# Editing a minibinder against Massilia pyrimidine/purine nucleoside phosphorylase

The target is pyrimidine/purine nucleoside phosphorylase from Massilia.

Target sequence: MGNSQFDHVSVTKKANIYFDGKCISHNLVFPDQTRKTLGVIMPGTLTFGTDTPEVMEIVQGKCRARIGPDGEWKTYEGGQQFRVPGQSSFEIEVSEPVHYVCHFSNQ

Starting binder: GRIRIRVERDDFFLVIEIEFGRPVPEVKFFRIFRVLSAIFSENGIPHRIMIDKENNKMYVLSPSLRRKELTIEIPPEEVLRELLD

Co-folded model of the target and the binder:
């Protein structure tokens, strides 16, 4: 199941740089106009707010994450994903670089 | 403690960095998060708010939207400090 790459996408050349360089990603636009971000999270514990619902796909690496400040921590590794409601947040704890794709819902 | 607000903008992004001069309890980070998110959401402005608890910082990242950017008010330092109390 070789989904190690995306084909036929537009990539914005300037990266999103968050948390003083601890997280870097690129915006992708697909032929059907859907958007995703493709990125790397360096070691740290970071919190991301959500506006619309998202799916965080872990491509490679291992992390712990919780949904909202009262959520339970769960472990995720390459090939796994987790859903985050809109108007919410997730916290992700990373000890070695994690490669991810963030999928945005059309609301 | 002092709160430092830095606003940076280029053709791609508006970035607001808020640095707190003292440790901030998690519940208060999320109180501020909700206030900031409401401001952007009520104005229809796409945004992502991020919290770095270890460095006592918050970030607001938004696409550079010329007209909408002109109408956003960042809460002054005094208001943010009151939310910490």
């Amino acid at each position: 199941m070789g989904n190690s790459q995306f084909d036929h996408v537009s990539v914005t050349k300037k990266a999103n740089i968050y948390f003083d360089g601890k997280c870097i990603s690129h915006n992708l636009v697909f032929p059907d106009q859907t958007r995703k971000t493709l990125g790397v999270i360096m070691p740290g514990t970071l919190t991301f707010g959500t506006d619309t619902p998202e799916v965080m796909e872990i491509v490679q690496g291992k992390c712990r994450a919780r949904i909202g400040p009262d959520g339970e921590w769960k472990t995720y590794e390459g090939g796994q994903q987790f859903r985050v409601p809109g108007q919410s947040s997730f916290e992700i704890e990373v000890s070695e670089p994690v490669h991810y794709v963030c999928h945005f819902s059309n609301q | 403690g002092r709160i430092r607000i830095r606003v940076e903008r280029d053709d791609f992004f508006l970035v607001i960095e808020i640095e707190f001069g003292r440790p901030v309890p998690e519940v208060k980070f999320f109180r501020i998060f909700r206030v900031l998110s409401a401001i952007f959401s009520e104005n229809g402005i796409p945004h992502r708010i991020m919290i770095d608890k270890e460095n006592n910082k918050m970030y607001v990242l938004s696409p550079s939207l010329r007209r909408k950017e002109l109408t956003i008010e960042i809460p002054p330092e005094e208001v943010l400090r009151e939310l910490l109390d």

All structures and outcomes here are model predictions, and none has been checked by experiment.

## K53I and E54S

In the starting binder, our first baseline, loop residue K53 forms a salt bridge with target E91 but lies near the like-charged R66. Binder E54 grazes target K22 and T45. With K53I and E54S, predicted affinity falls. Neither new residue keeps a steady contact, so losing the bridge may outweigh any relief from repulsion.

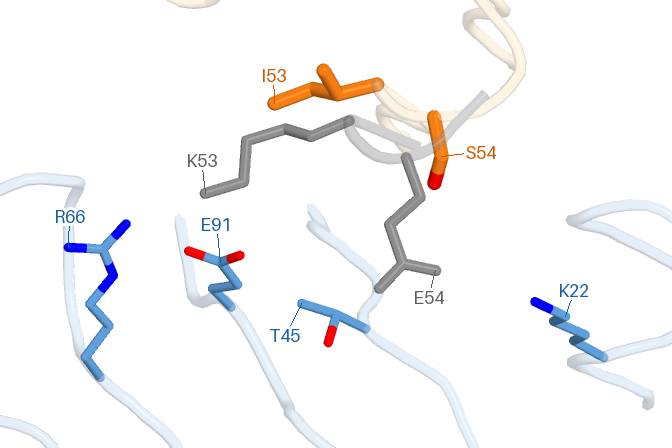
K53I and E54S with target K22, T45, R66 and E91; old side chains are gray, new ones orange and target residues blue. Dashes in these pictures mark polar contacts in a single prediction; the description keeps to bonds found in a majority of the models.

## E26T and L61A

The binder's helix residue E26 pairs with target R66 near the like-charged E91, while its strand residue L61 rests on target Y18. These edits are predicted to be harmless, but bring no gain and are not kept. T26 gives up both an attraction and a repulsion, which may cancel, and A61 still reaches Y18.

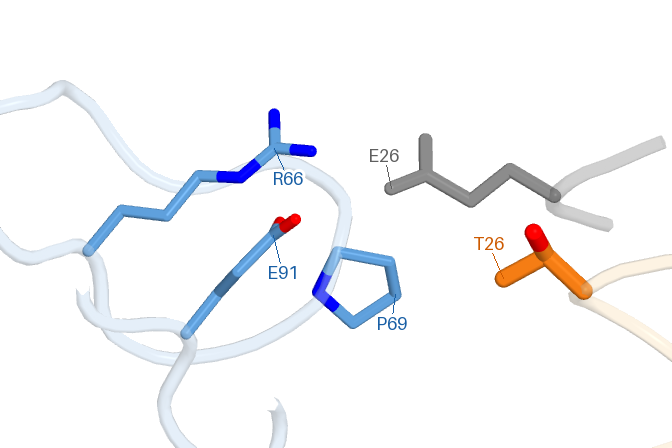
E26T with target R66, P69 and E91.

## F30N and R48W

Binder F30, in the helix, contacts target T47 and P69. R48, on binder strand 3, lies against target F48, hydrogen-bonds to the G49 backbone and pairs with E54. Predicted affinity falls sharply. The mutant cannot be placed reliably on the target. Bulky, uncharged tryptophan may fit poorly in arginine's place, though F30N could also contribute.

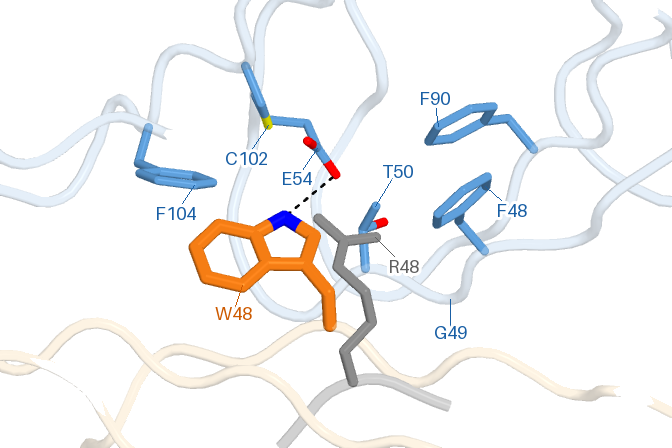
R48W with target F48, G49, E54, C102 and F104.

## D10E and P63Y

D10, on binder strand 1, forms a salt bridge with target K14, while loop residue P63 has no steady partner. Predicted affinity rises greatly, and this mutant becomes the baseline.

The pose shifts: Y63 lies against target R35 and F104, and E10 against K14. Binder E8 now bridges to K14, and binder F13 reaches target N27 and V29. The added aromatic packing is a plausible cause, but neither edit is tested alone.

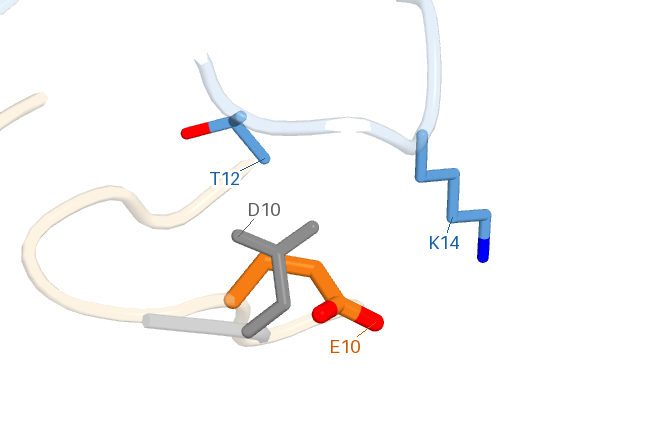
D10E with target T12 and K14, the old binder laid onto the new pose.

## F33M and M50P

Binder F33, in the helix, covers target G49 and S88. M50, on strand 3, sits against the target's aromatic cluster of Y18, F19 and F48. The pair of edits is predicted to be harmful. M33 only brushes its partners, and P50 loses Y18. Proline is short and lacks a backbone NH, so it probably suits neither cluster nor strand.

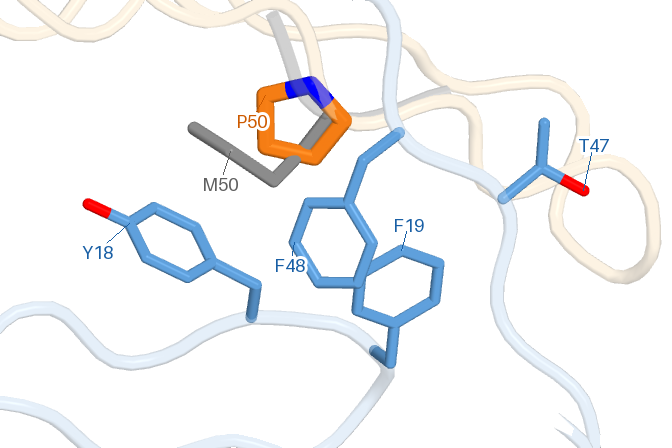
M50P with target Y18, F19, T47 and F48.

## F13Y and L65M

F13, on binder strand 2, nestles against target N27, V29 and R35, while loop residue L65 skims target Q33 and R35. A large fall in predicted affinity follows. M65 remains marginal, but Y13 leaves the patch and hydrogen-bonds to target K14. The added hydroxyl may be poorly accommodated where phenylalanine sits.

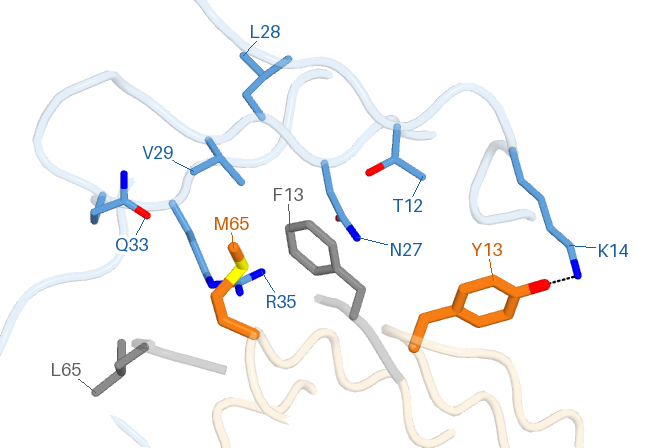
F13Y and L65M with target K14, N27, V29, Q33 and R35.

## F33M and I51L

Binder F33 contacts target G49 and S88, and I51 on strand 3 meets target T47 through both backbone and side chain. Predicted affinity falls steeply. L51 keeps both interactions, but M33 loses S88, the pose shifts, and binder F13 slips off target V29 and R35. Leucine favors strands less than isoleucine does, which might contribute.

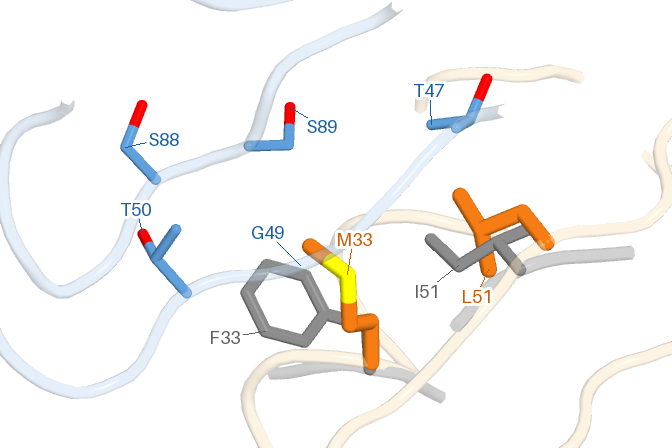
F33M and I51L with target T47, G49 and S88.

## D11E and R67A

Both edits lie in binder loops, where D11 hydrogen-bonds to target T12 and R67 has no lasting contact. Predicted affinity is essentially unchanged, and the baseline stays. Neither new residue engages the target, suggesting that the T12 bond is dispensable or is offset as binder F12 reaches target V29.

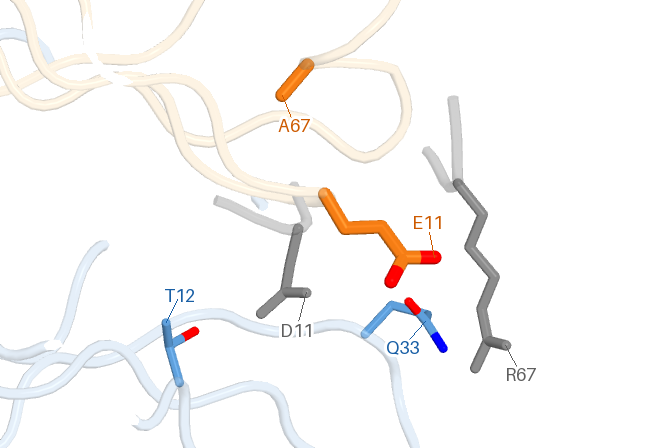
D11E and R67A with target T12 and Q33.

## F12Y and F30Y

Binder loop residue F12 grazes target R35, and helix residue F30 leans on target S89. Adding a hydroxyl to each is predicted to be harmless, though neither edit is kept. Both tyrosines touch the target only lightly, probably leaving room for the extra groups.

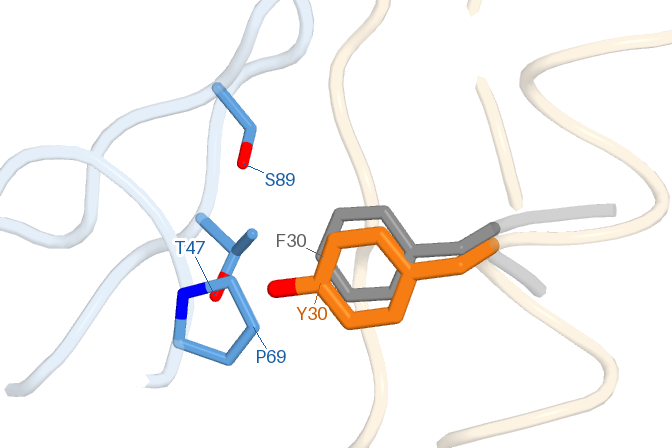
F30Y with target T47, P69 and S89.

## R48I and M50I

Binder R48 now spans target F48, C102 and F104 while pairing with target E54, and binder M50 contacts the aromatic cluster. Isoleucine at both positions is predicted to be very harmful. The binder adopts a different pose in which neither has a steady contact. Isoleucine suits strands, but probably lacks the reach needed here, and it cannot replace the charge.

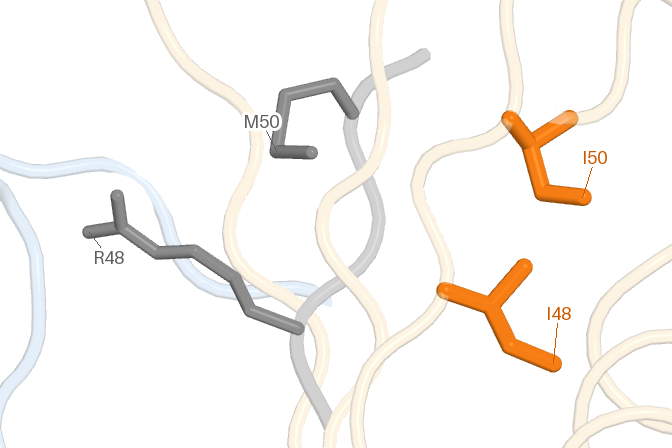
R48I and M50I, the old binder laid onto the new pose.

## F13W and I49M

Binder F13 touches target N27, V29 and R35, and I49 on strand 3 shares a backbone hydrogen bond with target G49. Predicted affinity falls. M49 keeps that bond and adds packing, W13 trades V29 for target T37, and binder K53 loses its bridge to target E91. The larger ring may fit less well, but the contacts offer no clear explanation.

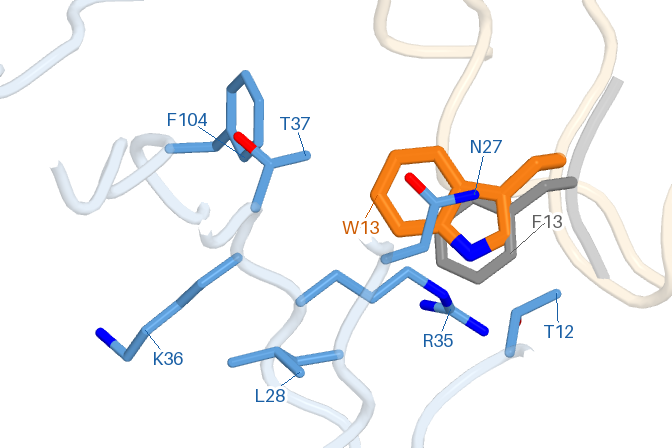
F13W with target N27, R35 and T37.

## E8S and Y59S

Binder E8 pairs with target K14, and Y59 on strand 4 lies against target Y18. Shortening both to serine is predicted to be harmful. Both contacts disappear, and new salt bridges from binder E10 and K57 to target K14 and D20, respectively, apparently fail to compensate.

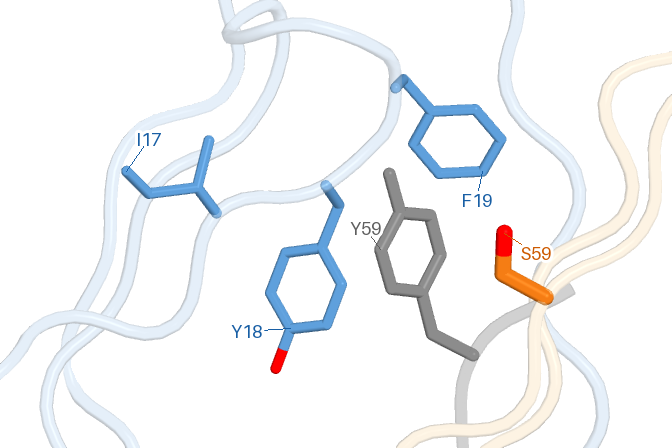
Y59S with target I17, Y18 and F19.

## M50H and D52F

On binder strand 3, M50 contacts the whole aromatic cluster and D52 touches target F19. Here predicted affinity falls a long way, and no dependable pose emerges. Polar histidine may suit the cluster poorly, or phenylalanine may crowd it; the effects cannot be separated.

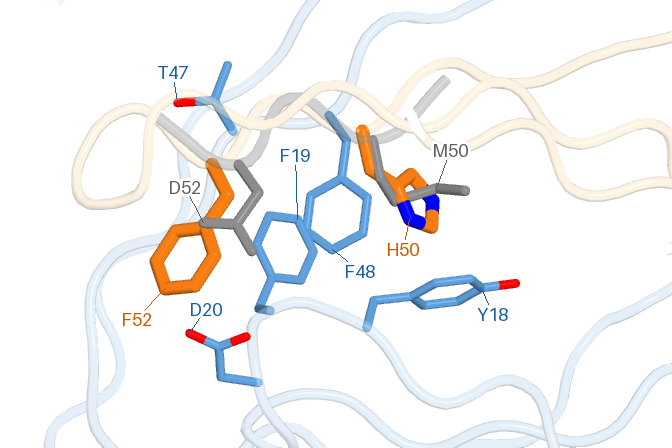
M50H and D52F with target Y18, F19, D20 and F48.

## R6E and M50P

R6, on binder strand 1, has no steady partner, whereas M50 touches target Y18, F19 and F48. The combination is predicted to be harmful. E6 stays unengaged and P50 again loses Y18. Two mutants sharing this loss point toward proline as the cause, although neither isolates it.

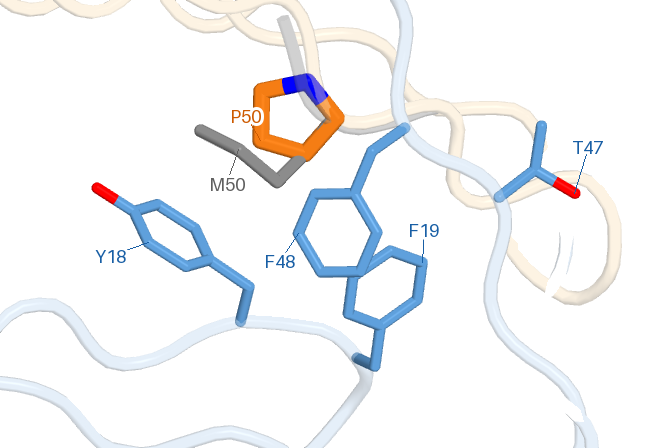
M50P with target Y18, F19, T47 and F48.

## V15I and R48N

V15, on binder strand 2, brushes target N16 and Y18, while R48 contacts target F48, E54, C102 and F104. Predicted affinity falls markedly. I15 has no steady contact, and N48 keeps only F104 and a hydrogen bond to E54. A short, neutral side chain seems a poor substitute for arginine's length and charge.

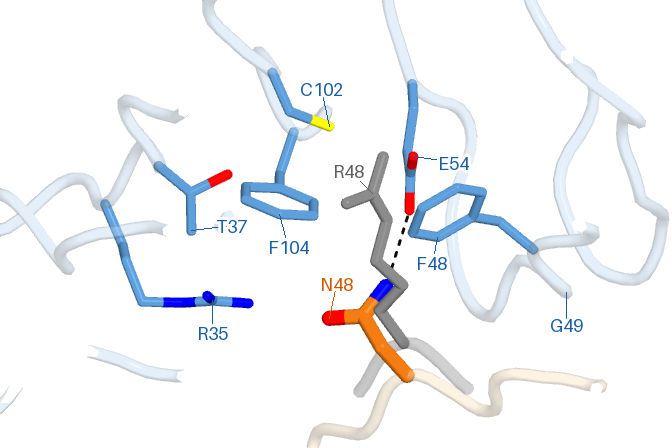
R48N with target F48, E54, C102 and F104.

## S41R and P46K

Binder S41, in the helix, hydrogen-bonds to target D51, which loop residue P46 just grazes. These edits are predicted to be helpful, and both join the baseline.

R41 lies against target Q87, while K46 contacts target T52 and hydrogen-bonds to the N106 backbone. Elsewhere, binder E10 gains a salt bridge to target K14. The longer side chains probably extend the interface, though their individual contributions are unknown.

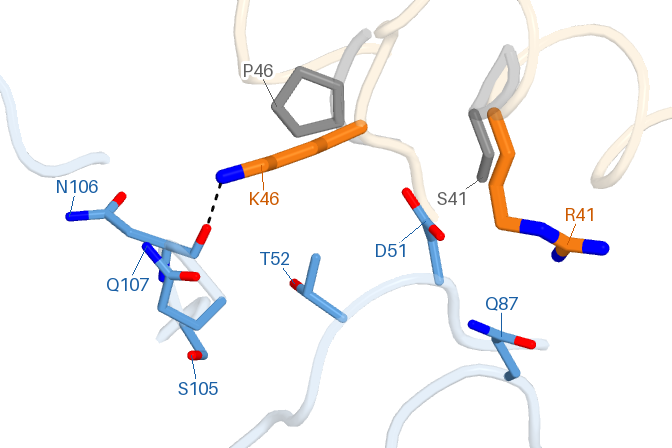
P46K and S41R with target D51, T52, Q87 and N106.

## F13Q and K53H

Binder F13 still sits on target N27, V29 and R35, while K53 now only skims target T47 and E91. This pair is predicted to be strongly harmful. Q13 hydrogen-bonds to target N16 and H53 to target T47. As with tyrosine at position 13, a new polar bond seems not to repay the lost packing.

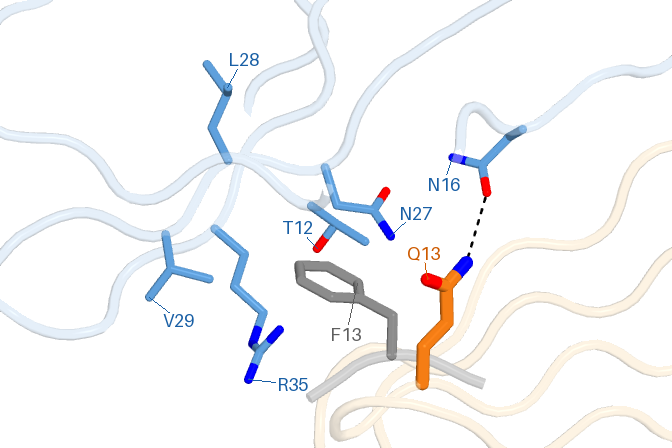
F13Q with target N16, N27, V29 and R35.

## What this target wants from a binder

The best design carries D10E, S41R, P46K and P63Y, and its predicted affinity is far above that of the start.

Final binder: GRIRIRVEREDFFLVIEIEFGRPVPEVKFFRIFRVLSAIFRENGIKHRIMIDKENNKMYVLSYSLRRKELTIEIPPEEVLRELLD

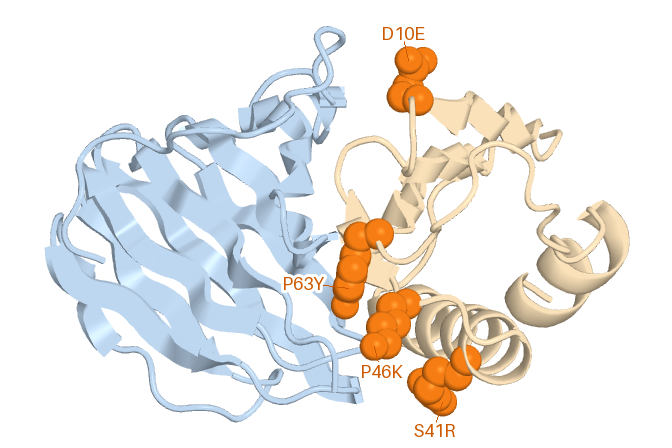
The final complex, with the target pale blue, the binder pale orange and side chains that differ from the start as orange spheres.

The predictions favor a binder whose strand 3 pairs with the target backbone, joining binder H47, I49 and I51 to target D51, G49 and T47. On that strand they favor a long, positive arginine at 48 for target E54 and the nearby nonpolar surface, and a flexible, hydrophobic methionine at 50 for target Y18, F19 and F48.

Around this core, they favor phenylalanine at binder positions 13 and 33, tyrosine at 59 and 63 facing target Y18 and F104, acidic residues at 8 and 10 near target K14, and long, basic side chains at 41 and 46. Because every mutant has two edits, these preferences are inferences.

Binder positions 11, 12, 26, 61 and 67 tolerate the edits tried, as does 30 with tyrosine. The predictions disfavor proline in the pairing strand, shorter or uncharged residues at 48, and trading the hydrophobic packing at 13 or 50 for polar groups.